# Shaping a minibinder against ribosomal protein eL18

The target was large ribosomal subunit protein eL18 from Methanosarcina acetivorans.

Target sequence: MGKKSLVKLTRKTNPRIVSLILTLKERANGDSAPIWKDIAKRLEAPSRNYAAVNISKINRHTAEDDVLLIPGKVLGAGLLDHPVTIAALTFSDSAFEKITEAGGKCLSLEEIMEANPKGSGIRIFR

Starting minibinder, 89 residues: QELSEEERRELEELRRYFARAFQYHLDLMREADASPELIARAEAIRQAYLANPNDPERGEALLIEMGRAYAPVQREERARRLARHHHHQ

Modelled complex:
Amino acid sequence: MGKKSLVKLTRKTNPRIVSLILTLKERANGDSAPIWKDIAKRLEAPSRNYAAVNISKINRHTAEDDVLLIPGKVLGAGLLDHPVTIAALTFSDSAFEKITEAGGKCLSLEEIMEANPKGSGIRIFR
Amino acid sequence: QELSEEERRELEELRRYFARAFQYHLDLMREADASPELIARAEAIRQAYLANPNDPERGEALLIEMGRAYAPVQREERARRLARHHHHQ
Repeated sequence: MGKKSLVKLTRKTNPRIVSLILTLKERANGDSAPIWKDIAKRLEAPSRNYAAVNISKINRHTAEDDVLLIPGKVLGAGLLDHPVTIAALTFSDSAFEKITEAGGKCLSLEEIMEANPKGSGIRIFR
Repeated sequence: QELSEEERRELEELRRYFARAFQYHLDLMREADASPELIARAEAIRQAYLANPNDPERGEALLIEMGRAYAPVQREERARRLARHHHHQ
């Protein structure tokens, strides 16, 4: 990354998010996986603009064993009636419980990059 | 090589930032009760940066490495979160 772009990025207040953005951009280049660059760009926006997705929306728009990536927080409103693997920045306690009880998995964005470097089959939710 | 005033300010800003960012990750890992092995890995990354702190490309590479070191900490915390959930049911 160029020095001026790096300076702009470091002005974000959360160093974990800065580290994640840098890692996403490196992964996008190294594995020819443009999904990670798209996610990095979304995380460069102000944090108030990050995704906030309720369980009910996930339930309506997914099928068993789908893999989702949410660049933001998963909220616990609604019911989930099938297993889904979800990667996100954070999960509310209620969302974590409901996803787990439905037989799904809660992952971090760092973890899903390691598990699926090319990003194949991942659906991005906002 | 001689640096402009703007370049000097940018390099100092990055140096201060990286020092804070590595410490921030260590603090997060300790608050998450990360295993001693994971803490040691993160500390080694921080010390590698401090040994040569005026190279922003090196700071960037080490912060990426720190992010990779953080993934196992998140796995440990998730496992504990799952265990608490099952224990209390």

All structures and binding effects described here were predicted by computer rather than measured.

## Helix 1 beside the target's Pro15

The first step, Y24V, was predicted to diminish binding. Tyr24, in the binder's helix 1, had rested against the target's Pro15 and hydrogen-bonded to its Asn14. Valine kept the proline contact but could not make the bond. Aromatic rings fit well against proline, so a small, branched side chain may have been a poorer partner. The starting design remained the parent sequence, the best so far and the basis for the next step.

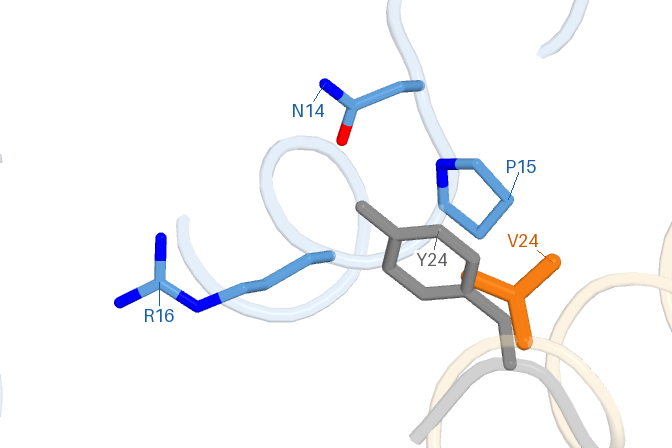
Y24V beside target Asn14, Pro15 and Arg16, with the old side chain in gray, the new one in orange and target residues in blue. Here and below, any dashes link polar atoms that lie close in one sampled model; the discussion ignores those that don't recur across predictions.

Y17H left predicted affinity about where it was. The binder's Tyr17, two turns earlier in the helix, had touched target Thr10 and Val18. Histidine retained both and added Pro15, suggesting that another flat ring could do the same job. The hydrogen bond from binder Tyr24 to target Asn14 disappeared without a net penalty, so it was probably not essential. The substitution was not kept.

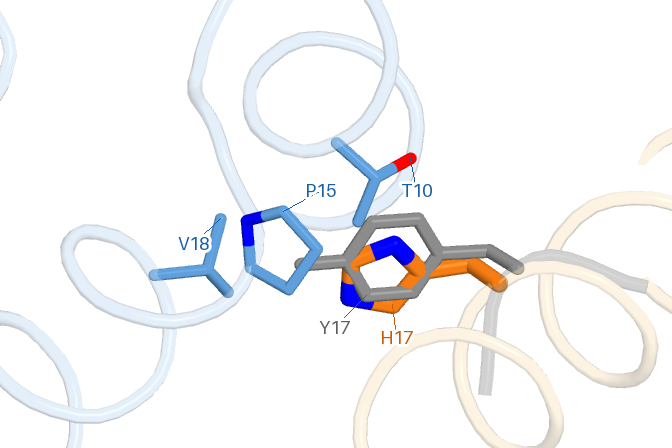
Y17H with target Thr10, Pro15 and Val18.

## Nonpolar contacts along helices 1 and 3

Together, L14V, E60R and L82R were predicted to impair binding. In helix 1, Val14 still met target Leu6 and Val7. In helix 3, Arg60 kept glutamate's contact with target Leu22 and added Met1, while Arg82 held on to target Thr100 but lost Phe96. Placing charged arginines beside nonpolar residues may have been costly, though no single substitution could be blamed. The parent sequence stayed.

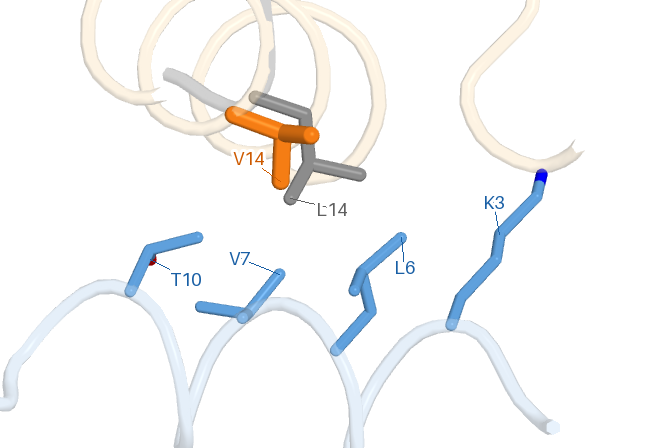
L14V among target Lys3, Leu6, Val7 and Thr10.

A step combining Y24L, I64V and L82I ranked far lower and was discarded. Binder Leu24 touched target Pro15 without tyrosine's bond to Asn14. Val64 preserved isoleucine's contacts with target Leu22, Thr23 and Glu26, and Ile82 kept target Phe96 but lost Thr100. The binder's Ala21 and His25 also lost touch with target Pro15. Several small losses of fit may have added up, although the contacts did not clearly explain so large a drop.

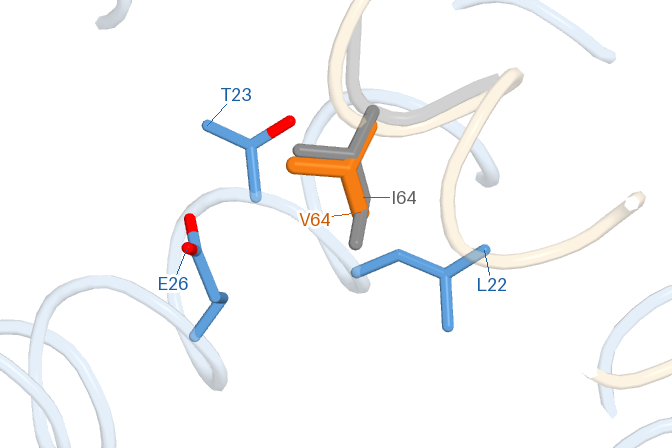
I64V facing target Leu22, Thr23 and Glu26.

L14I made little difference to the ranking. Like the leucine it replaced, binder Ile14 lay against target Leu6 and Val7, so this nonpolar patch seemed to accept either shape. The parent sequence retained leucine.

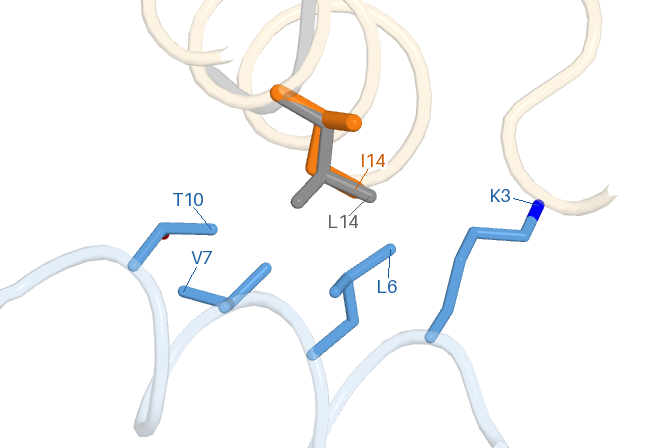
L14I with target Lys3, Leu6, Val7 and Thr10.

## The outer ends of the interface

With R81V, predicted affinity decreased. Arg81, late in the binder's helix 3, had formed a salt bridge with target Asp93 while leaning on Phe96. Valine kept only the Phe96 contact. It is also short and branches close to the backbone, which suits helices poorly, so the penalty may have reflected shape more than charge. Arginine stayed.

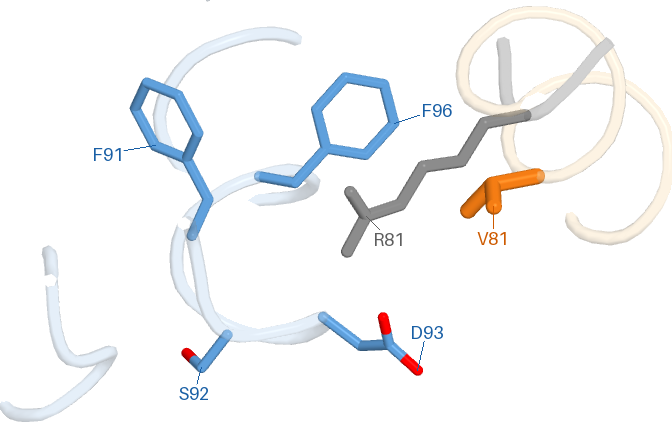
R81V near target Phe91, Ser92, Asp93 and Phe96.

E10L was predicted to boost binding slightly. Both the old glutamate and the new leucine, early in helix 1, touched target Val7, but leucine probably offered that nonpolar side chain a better match. Contacts also appeared between binder Glu13 and target Val7, and between binder Pro56 and target Lys3. This variant became the parent sequence.

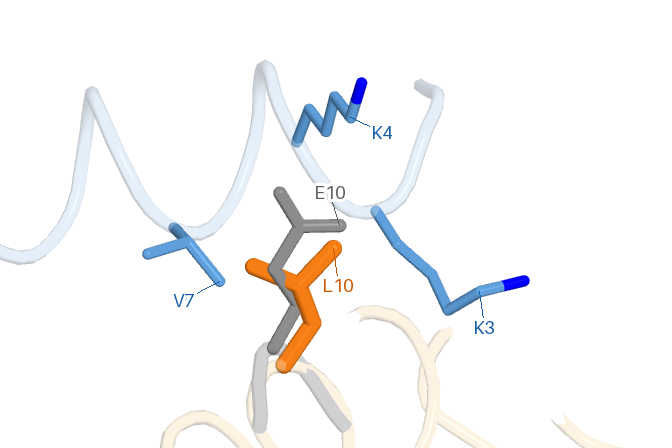
E10L beside target Lys3, Lys4 and Val7.

R81M ranked about level with the new parent sequence and was not adopted. Like valine, methionine gave up the salt bridge to target Asp93 and kept the contact with Phe96. The comparison suggested that a long, flexible, helix-friendly side chain mattered more at binder position 81 than a positive charge.

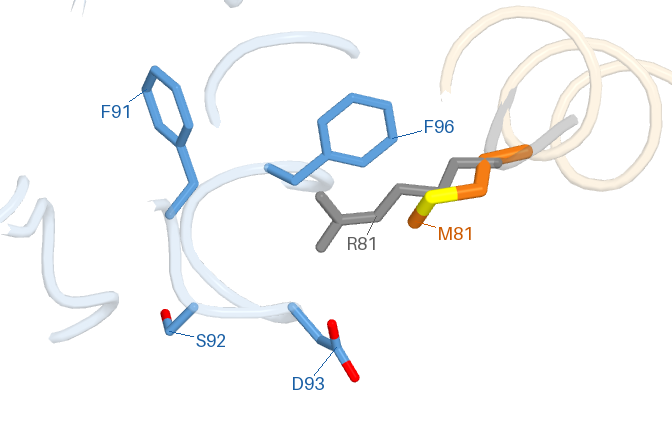
R81M near target Phe91, Ser92, Asp93 and Phe96.

## Around the target's Pro15, Val18 and Ser19

H25F was predicted to improve binding. The binder's His25 had touched only target Pro15, whereas phenylalanine extended across Pro15, Arg16 and Ser19. The larger, less polar ring probably covered the start of this target helix more completely. The substitution joined E10L in the parent sequence.

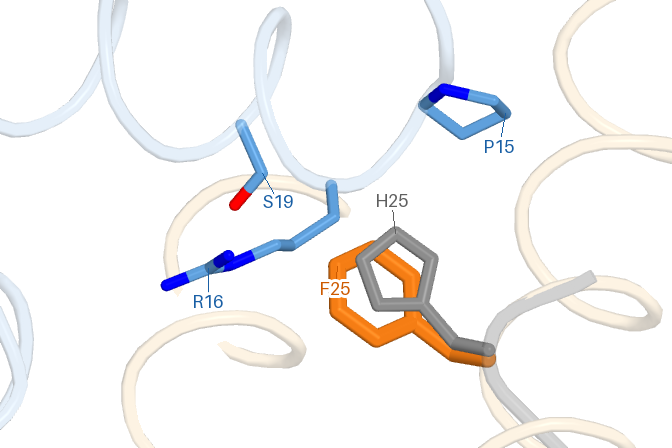
H25F with target Pro15, Arg16 and Ser19.

When Y17L, L63H and R75Y were introduced together, predicted affinity decreased sharply. Binder Leu17 kept target Val18 and picked up Leu9, but lost the ring's contacts with Thr10 and Pro15. His63 touched target Val18, Ser19 and Leu22, yet lacked the backbone hydrogen bond that leucine had made to Ser19. Tyr75 stayed against target Glu111 without arginine's salt bridge to Glu114. Any of these losses could have contributed, and the set was dropped.

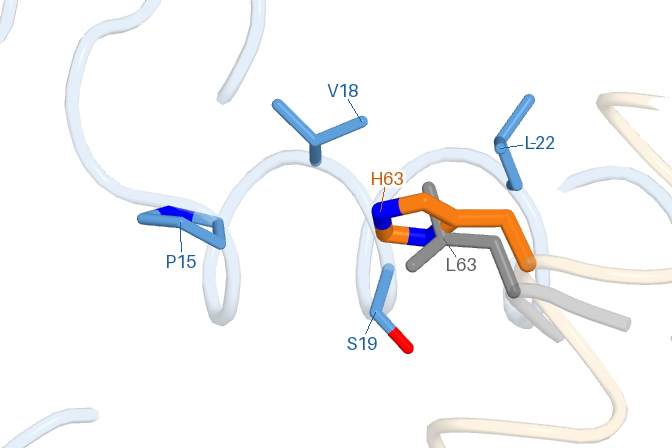
L63H among target Pro15, Val18, Ser19 and Leu22.

The combination of L10E, Y17F and L26I left predicted binding essentially unchanged. Binder Phe17 matched tyrosine's contacts with target Thr10, Pro15 and Val18, hinting that the hydroxyl was dispensable. The restored Glu10 kept target Val7 and traded a contact with Lys4 for a salt bridge to Lys3, which may have offset the loss of leucine. Binder position 26 had no lasting contact with the target in either form. None of these substitutions was carried forward from this step.

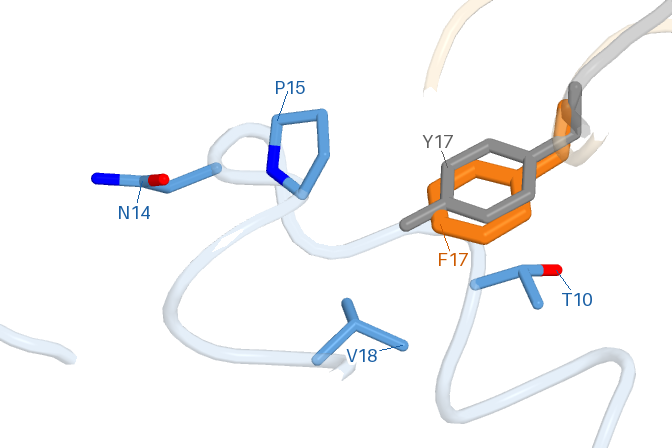
Y17F with target Thr10, Asn14, Pro15 and Val18.

Y17R, R75H and L82H together were predicted to impair binding severely. Binder Arg17 hydrogen-bonded to the target backbone at Leu9, Thr10 and Lys12, but no longer covered Pro15 or Val18. His75 only grazed target Glu111 and lacked the salt bridge to Glu114, while His82 kept target Thr100 and lost Phe96. The new hydrogen bonds apparently could not make up for the combined losses, and the parent sequence stood.

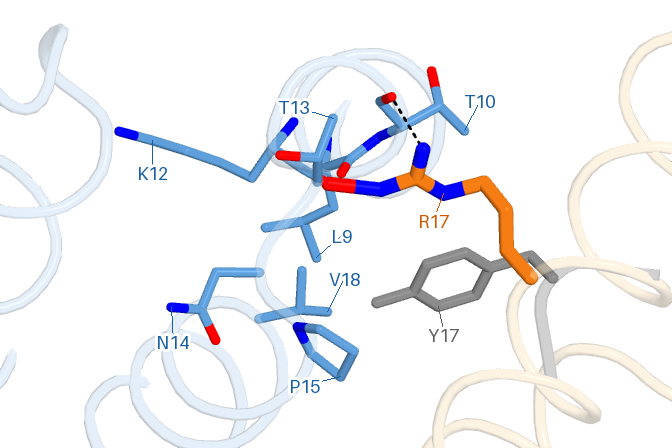
Y17R alongside target residues including Leu9, Thr10, Lys12, Pro15 and Val18.

## Helix 3 against the target's strand

Q74F had no appreciable effect on predicted affinity. The binder's Gln74 had hydrogen-bonded to target Ser108 and Glu110. Phenylalanine instead nestled among target Phe91, Phe96 and the strand residues Cys106, Leu107 and Ser108. The wider nonpolar contact seemed to roughly balance the lost bonds, a reminder that touching more residues need not raise a design's rank. Glutamine was retained.

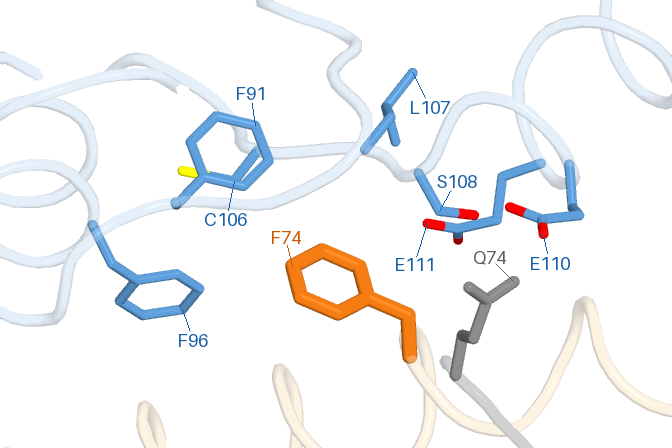
Q74F with target Phe91, Phe96, Cys106, Leu107, Ser108, Glu110 and Glu111.

## The target's Leu6, Pro15 and Leu22

With Y17F, R20Y and E60M, predicted affinity increased slightly. Binder Phe17 preserved the contacts with target Thr10, Pro15 and Val18. Tyr20 reached target Pro15, where arginine had made no consistent contact, and Met60 kept target Leu22 while adding Leu6. Another ring beside the proline and a nonpolar chain between the leucines were both plausible gains, but their effects were not separated. All three substitutions were kept.

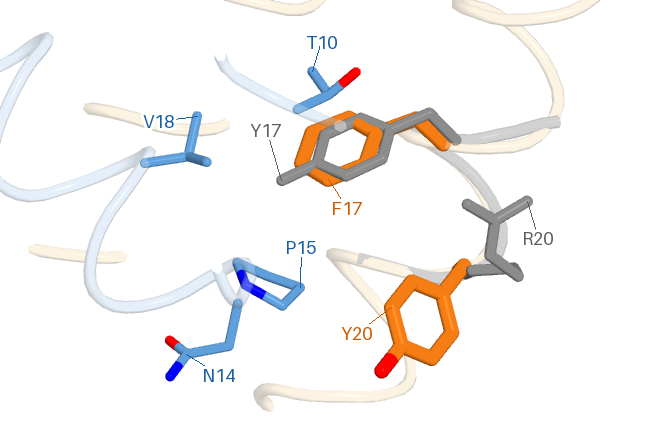
Y17F and R20Y beside target Thr10, Asn14, Pro15 and Val18.

## The whole interface

The best design carried E10L, Y17F, R20Y, H25F and E60M. It ranked far higher than the starting design, and its interface was predicted with confidence.

Final sequence: QELSEEERRLLEELRRFFAYAFQYFLDLMREADASPELIARAEAIRQAYLANPNDPERGMALLIEMGRAYAPVQREERARRLARHHHHQ

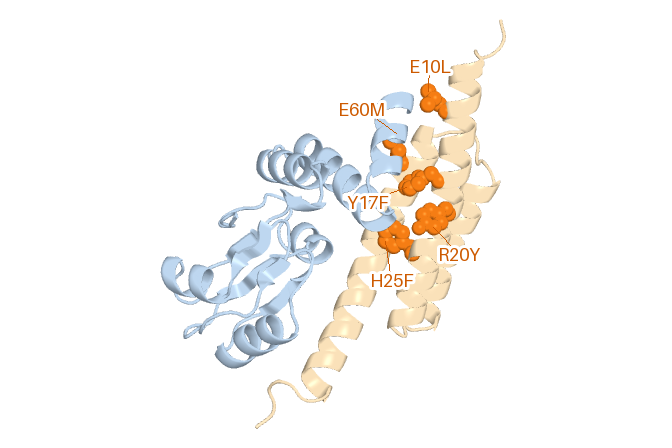
The final complex, with the target in pale blue, the binder in pale orange and side chains that differ from the start as orange spheres.

The predictions favored a binder that surrounded the target's Pro15 with aromatic rings, supplied by positions 17, 20, 24 and 25 of helix 1. Phe25 had the clearest individual support, while position 17 accepted tyrosine, phenylalanine or histidine. Nonpolar side chains at binder positions 10 and 14 suited target Val7, and the best design spanned target Leu6 and Leu22 with Met60.

Along helix 3, the favored design kept Leu63 against target Ser19, Ile64 against target Leu22, and Leu82 against target Phe96 and Thr100. Binder Arg68 and Arg78 formed salt bridges with target Glu26 and Glu111, respectively, though neither was varied. Binder position 74 accepted glutamine or phenylalanine, and position 81 appeared to need a long side chain, charged or not.

The predictions argued against valine at binder positions 24 and 81. With less certainty, because the substitutions came in groups, they also disfavored removing the ring at position 17, replacing Leu63 or Arg75, and putting a polar residue at position 82.